How can a binder cover an oily patch of protein while also satisfying the charged groups around it? That is the problem posed by this site on a transcriptional regulator from Actinomycetes, where helices rich in leucine, valine and alanine lie beside arginines and acidic residues.

The target sequence is: DTNPSPAVLDALAGALRLDEDERMHLDDLARAVAVRRAAPEPARQAPRPGLVQLLESVRPTPGLILDQPSNVLAANPEALRLLDGLTDFAAAERNLVRYVFTHPAARWVFEDWDAMTRDCVAHLRTVQGREPDSPALHAVVHGLCSESAEFADLWAHYDVRTKRGATRTFRHRGVGRFALTSEIVTAPDGQRFVVFQAAPGSPDHDAMTLLGI

The starting design, a 75-residue minibinder that meets the target with two helices, is: NEVLEEFKERLRRLREVFDELFEELYQAYGGLNDEEAEEEYRDRYEFLIELYRPLVRWLKHKFRREMRRERRRRQ

Computed backbone of the complex, before any changes:
Amino acid sequence: DTNPSPAVLDALAGALRLDEDERMHLDDLARAVAVRRAAPEPARQAPRPGLVQLLESVRPTPGLILDQPSNVLAANPEALRLLDGLTDFAAAERNLVRYVFTHPAARWVFEDWDAMTRDCVAHLRTVQGREPDSPALHAVVHGLCSESAEFADLWAHYDVRTKRGATRTFRHRGVGRFALTSEIVTAPDGQRFVVFQAAPGSPDHDAMTLLGI
Amino acid sequence: NEVLEEFKERLRRLREVFDELFEELYQAYGGLNDEEAEEEYRDRYEFLIELYRPLVRWLKHKFRREMRRERRRRQ
């Protein structure tokens, strides 16, 4: 068995309408990836299938699976509706911090966007302190510095005493304003299962359940 | 501009195909309780992640090269 399979390469060639020379180049790229994977250091982990099942099970509670530098490995539909515009990024490129700093919808979605940006930087600095040589972290930070002057400035001038909040007010065009509290469970491999929830019976919980519609 | 529009279309199609491949992969393996199946899922997922970026770079390189050729032909 080859990875990727011949069917995958055929699907890519067809979708991109590759000519014969371009198809040969696709095959060469796939071969080069296979060689590099002989000593694998993946840019992002595959989400654990059991956690993906949990995302479905917790609906209508918005949920995400993140790696340590906050690449979005999976999200349920309610989380995608909560984080308007996240799907404008290709699945392989989705990162929660990148969404916050670079997607125009994020300034609307997070009522206190400035607090959210500071919390994102604080989180990435915590990851850096724990794993200073992480290639995944370096890739995210490098990309964000090139894409966002605000990120670059906050990263360069990070204050270790920045407050961290678990409860945030969101805005959604169809549902309005509501507050959700994040709860995070970290798996032994470092994947973070994150849900955004509200107290049952509260108006915020009612708003949360409307994301599912 | 024909060169720019072809590049945008190819990039759009690339992103769509990869999104579908990830979804198919999850549907094929996501409910299995078999360690061998989980390892296969992980290997295929990670391969796709690592193929995506070089493929995007290649399309961008072709676009830039073709734009330079187009400018020279118009002089």

Every structure and binding outcome described here is a computational prediction, with nothing measured. Each mutant is built on the running best and compared with it.

## Glutamate 46

The binder's Glu46 forms a salt bridge with target Arg37. What happens when E46Q removes its charge?

Predicted binding is essentially unchanged, so the starting design stays. Gln46 hydrogen-bonds to the backbone of target Arg44, which may offset the lost bridge.

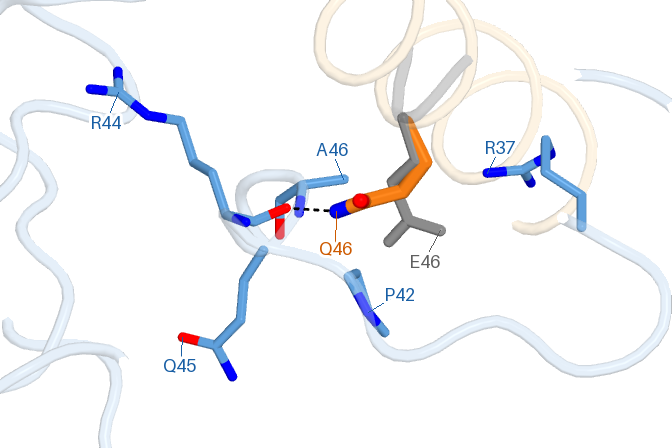
E46Q near target Arg37 and Arg44, with the old side chain gray, the new one orange and target residues blue. Only one of the repeated predictions is pictured each time, with dashes for its possible hydrogen bonds; some don't hold up in repeat predictions, and the text doesn't count them.

## Phenylalanine 47

Binder Phe47 rests against target Asn3, Pro4, Val33, Ala34 and Arg37. Does adding a hydroxyl with F47Y matter?

Predicted binding holds about level, and Phe47 stays. Tyrosine keeps those neighbors and adds a hydrogen bond to the backbone of target Ala30, a bond that may only repay the cost of taking the hydroxyl out of water.

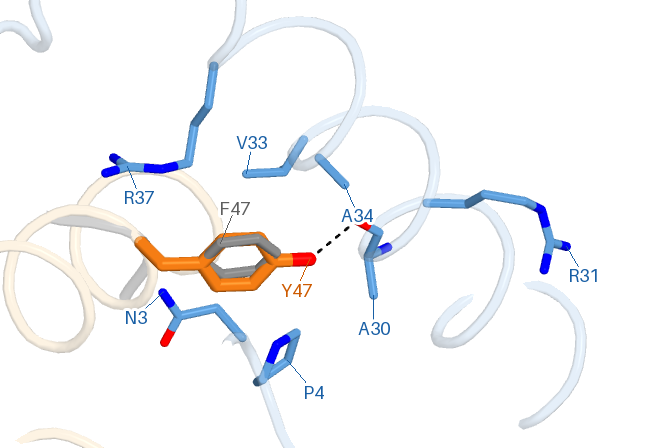
F47Y among target Asn3, Pro4, Ala30, Val33, Ala34 and Arg37.

## Leucine 51

Binder Leu51 touches target Leu29 and Val33. How does the site respond to the larger ring of L51F?

Predicted binding is stronger, and this mutant becomes the running best. The binder shifts, and Phe51 reaches target Pro4, Leu9, Leu12, Leu26, Leu29 and Ala30. The ring probably fills a hydrophobic hollow that leucine only partly occupies.

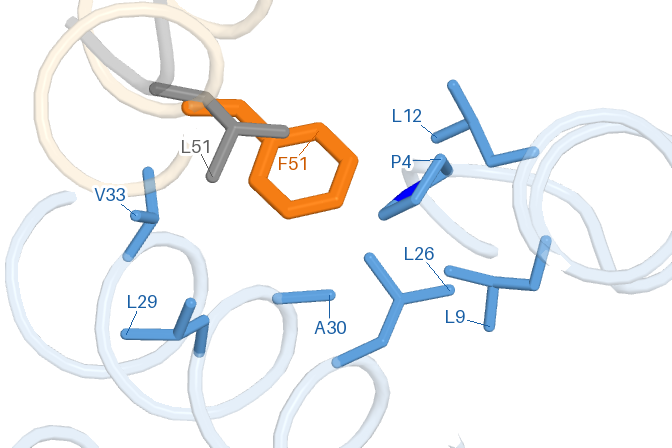
L51F with target Pro4, Leu9, Leu12, Leu26, Leu29 and Ala30.

## Tryptophan 58

Binder Trp58 lies on target Leu18, Glu22 and His25. Can the smaller aromatic of W58Y do the same job?

The swap gives weaker predicted binding and is dropped. The mutant cannot be placed reliably on the target, so its contacts are unknown. Tryptophan's broad face may be needed to cover this surface.

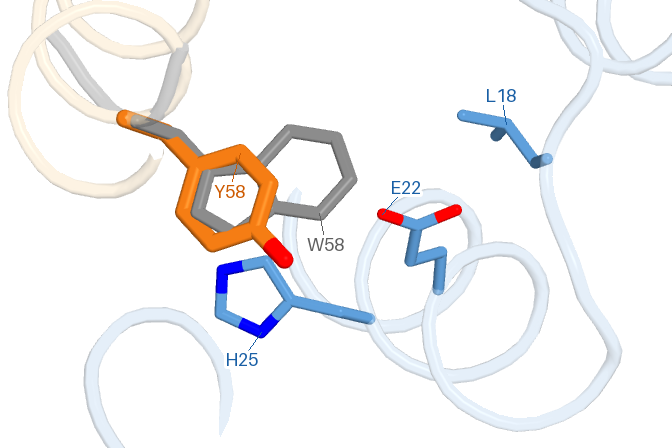
W58Y beside target Leu18, Glu22 and His25.

## Arginine 44

The binder's Arg44 only grazes target Asn3. What does the short, polar side chain of R44T bring?

Predicted binding comes out weaker, and arginine stays. Thr44 sits against Asn3 and hydrogen-bonds to it, but the binder moves and its Phe51 loses target Pro4 and Leu26. The local gain may come at the expense of more valuable packing.

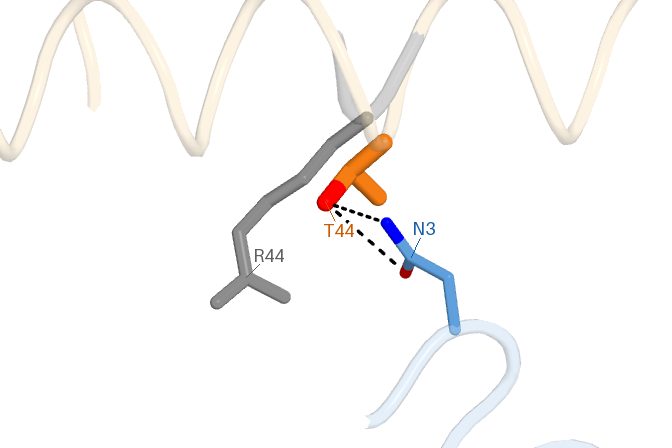
R44T next to target Asn3.

## Proline 54

Binder Pro54, within the second helix, scarcely reaches target Leu29. What follows when P54D puts an acid there?

The mutant takes over as the running best, with stronger predicted binding. The pose adjusts, and Asp54 forms a salt bridge with target Arg36. That pairing is a likely reason, though removing a proline may also steady the helix.

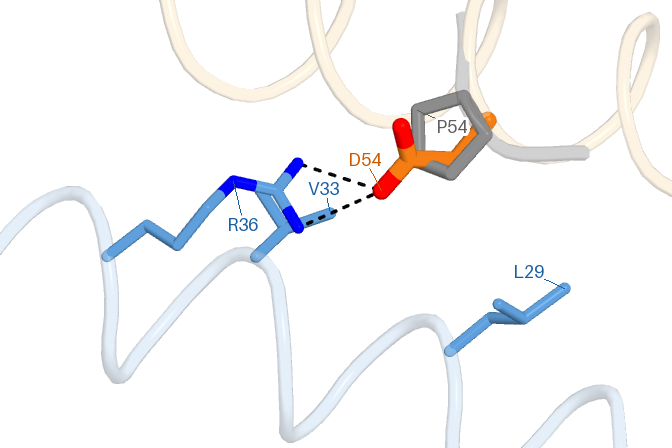
P54D near target Leu29, Val33 and Arg36.

## Tyrosine 26 and tryptophan 58

Binder Tyr26 touches target Val52, while Trp58 now covers target Leu18, Glu22, His25 and Leu29. What is the effect of Y26W together with W58K?

Predicted binding is far weaker, and neither mutation is kept. No dependable pose emerges. Given the result with W58Y, losing Trp58 is a plausible cause, but Y26W may share the blame.

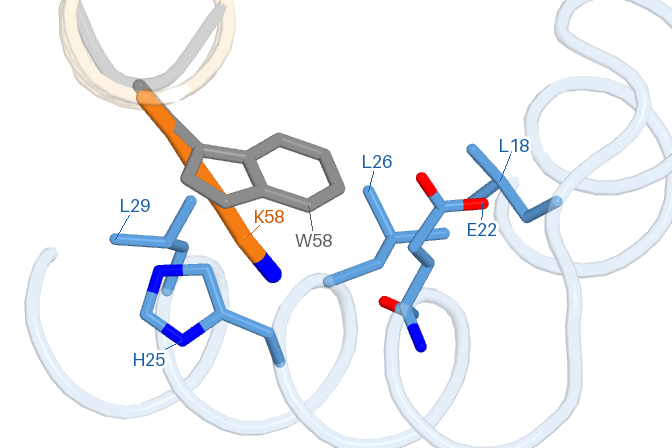
W58K with target Leu18, Glu22, His25, Leu26 and Leu29.

## Leucine 21 and valine 56

Binder Leu21 touches target Val8, and Val56 has no lasting contact with the target. How do L21F and V56A fare together?

They yield stronger predicted binding, and both enter the running best. Phe21 spreads over target Val8, Ala11 and Leu12, while Ala56 still has no steady partner. Elsewhere, binder Leu55 picks up target Leu12, and binder Arg57 meets target Ser146. Wider hydrophobic cover by the ring is a reasonable explanation, although neither mutation is tested alone.

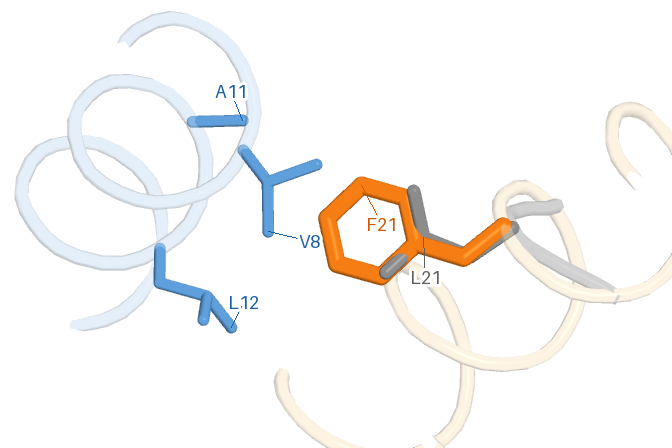
L21F against target Val8, Ala11 and Leu12.

## Arginine 10 and phenylalanine 18

Binder Arg10 hydrogen-bonds to the backbone of target Leu16 and Arg17 and pairs with target Glu22. Binder Phe18 leans on target Leu12. What if R10M and F18M make both methionine?

Predicted binding is weaker, so the pair is set aside. Met18 still touches Leu12, but Met10 merely brushes Leu16. Methionine cannot supply arginine's hydrogen bonds or charge, which may explain the decline, though the change at 18 could contribute.

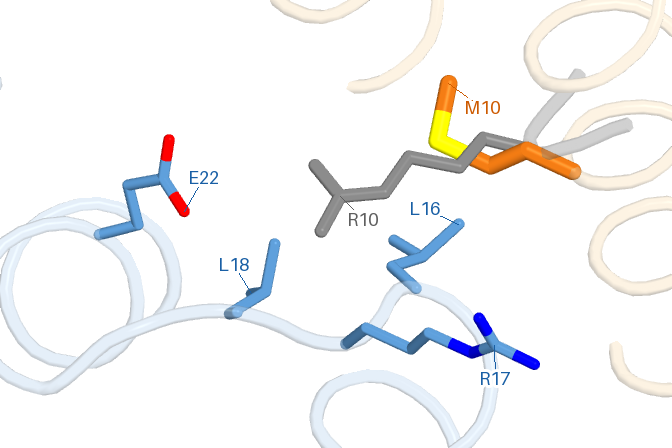
R10M near target Leu16, Arg17, Leu18 and Glu22.

## Phenylalanine 18

With binder Phe18 still resting on target Leu12, what does F18V do by itself?

It makes predicted binding much weaker and is discarded. Val18 has no steady contact with the target. Binder Arg10 also loses its bond to the target's Arg17 backbone, and binder Phe21 leaves target Ala11. Valine seems too short to reach Leu12 and keep the first helix seated.

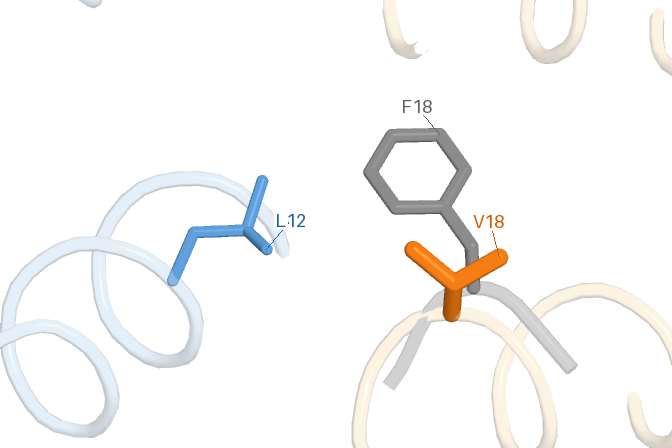
F18V and target Leu12.

## Arginine 44 again

Binder Arg44 remains in only faint contact with target Asn3. How does the long, neutral side chain of R44Q compare?

Predicted binding hardly moves, and the running best stands. Gln44 finds no steady partner. The charge therefore looks dispensable, and the earlier result with threonine may reflect its branched shape or the shifted pose.

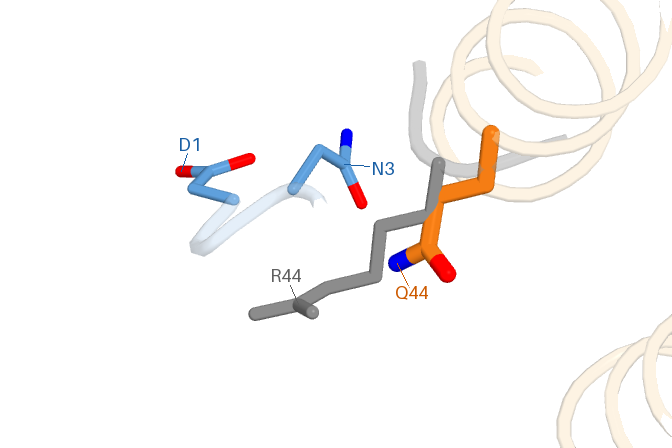
R44Q near target Asp1 and Asn3.

## Phenylalanine 47 and arginine 57

Binder Phe47 spans target Asn3, Pro4, Val33, Ala34 and Arg37, and binder Arg57 touches target Ser146. Where do F47V and R57Q lead?

The result is far weaker predicted binding, and both are rejected. Val47 touches target Thr2, Pro4 and Arg37 but loses Asn3, Val33 and Ala34, while Gln57 just skims target Cys145. Since tyrosine is tolerated at 47, loss of the ring is a likely cause, though R57Q cannot be cleared.

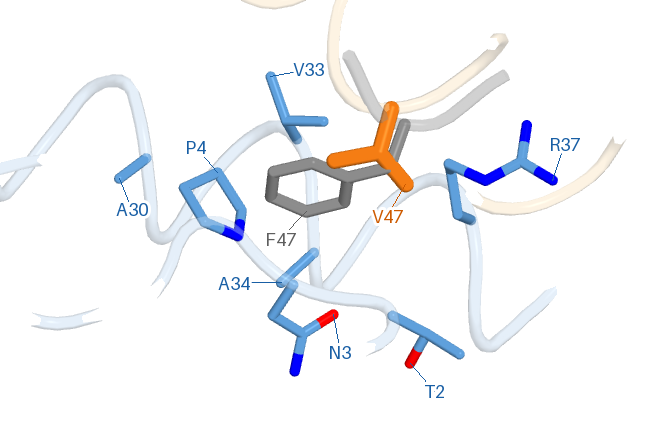
F47V among target Thr2, Asn3, Pro4, Val33, Ala34 and Arg37.

## Glutamate 50

Binder Glu50 forms salt bridges with target Arg36 and Arg37 and also lies along Arg37. Is the hydrophobic side chain of E50L a better match?

Predicted binding becomes much weaker, so glutamate stays. The mutant has no trustworthy pose. Leucine could lie along an arginine's carbon chain, but it cannot balance the positive charges, and that balance is probably the main job here.

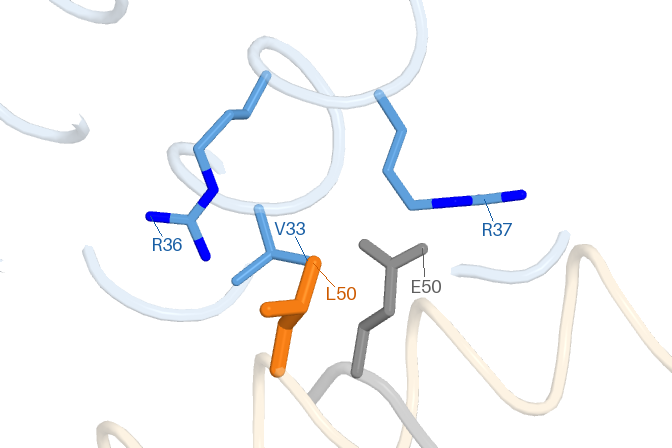
E50L beside target Val33, Arg36 and Arg37.

## Phenylalanines 18 and 51

Binder Phe18 touches target Leu12, and Phe51 nestles among target Pro4, Leu9, Leu12, Leu26, Leu29, Ala30 and Val33. What do F18Q and F51Q do to this arrangement?

Predicted binding is far weaker, with no reliable placement, and both rings stay. Polar amides are presumably costly to bury against leucines, where they find few hydrogen-bond partners. The share of each mutation is unknown.

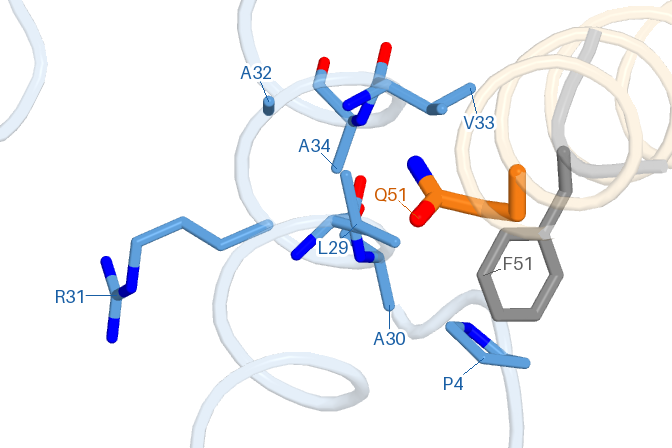
F51Q near target Pro4, Leu29, Ala30 and Val33.

## Leucine 55 and arginine 72

Binder Leu55 touches target Leu12, Leu26 and Leu29, while Arg72 makes no persistent contact. What comes of combining L55I with R72A?

Predicted binding is stronger, and both mutations join the running best. Ile55 retains only Leu26, and Ala72 has no steady contact either. These contacts do not explain the gain, and neither mutation can be credited alone.

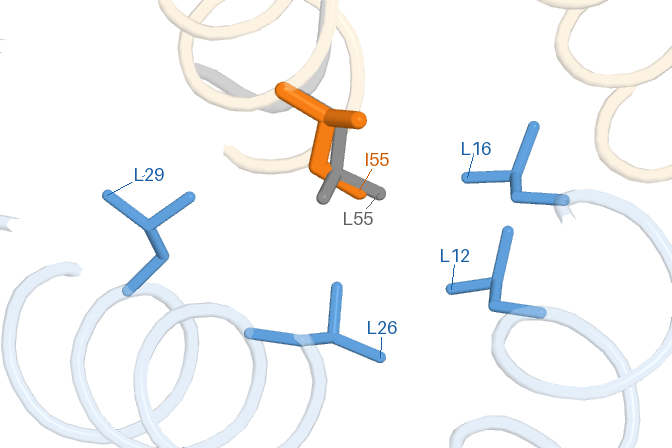
L55I with target Leu12, Leu16, Leu26 and Leu29.

## What the target asks of a binder

The best design overall carries L21F, L51F, P54D, L55I, V56A and R72A. Its interface is modelled with confidence, and its predicted binding is far stronger than that of the start.

Its sequence is: NEVLEEFKERLRRLREVFDEFFEELYQAYGGLNDEEAEEEYRDRYEFLIEFYRDIARWLKHKFRREMRRERARRQ

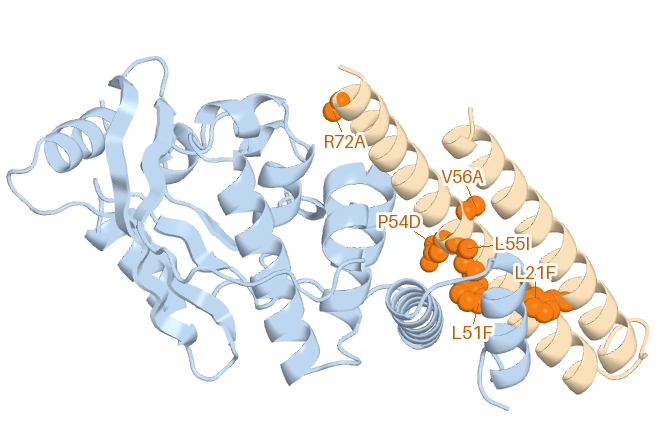
The final complex, with the target pale blue, the binder pale orange and side chains that differ from the start as orange spheres.

The predictions favor large hydrophobic side chains across the target's oily center. Phenylalanine at binder position 51 fills the leucine-lined hollow, and tryptophan at 58 covers target Leu18 and His25. On the evidence of a paired mutant, phenylalanine also suits 21, and Phe18 rests on target Leu12. Position 47 accepts either phenylalanine or tyrosine.

Around that center, the predictions favor complementary charges: acids at binder positions 50 and 54 facing target Arg36 and Arg37, and probably arginine at 10 for target Glu22 and the nearby backbone. The charges at 44 and 46 appear to matter less.

They argue against shrinking the aromatic side chains or making them strongly polar, against leucine in place of Glu50, and against threonine at 44, where a new hydrogen bond comes with poorer packing elsewhere.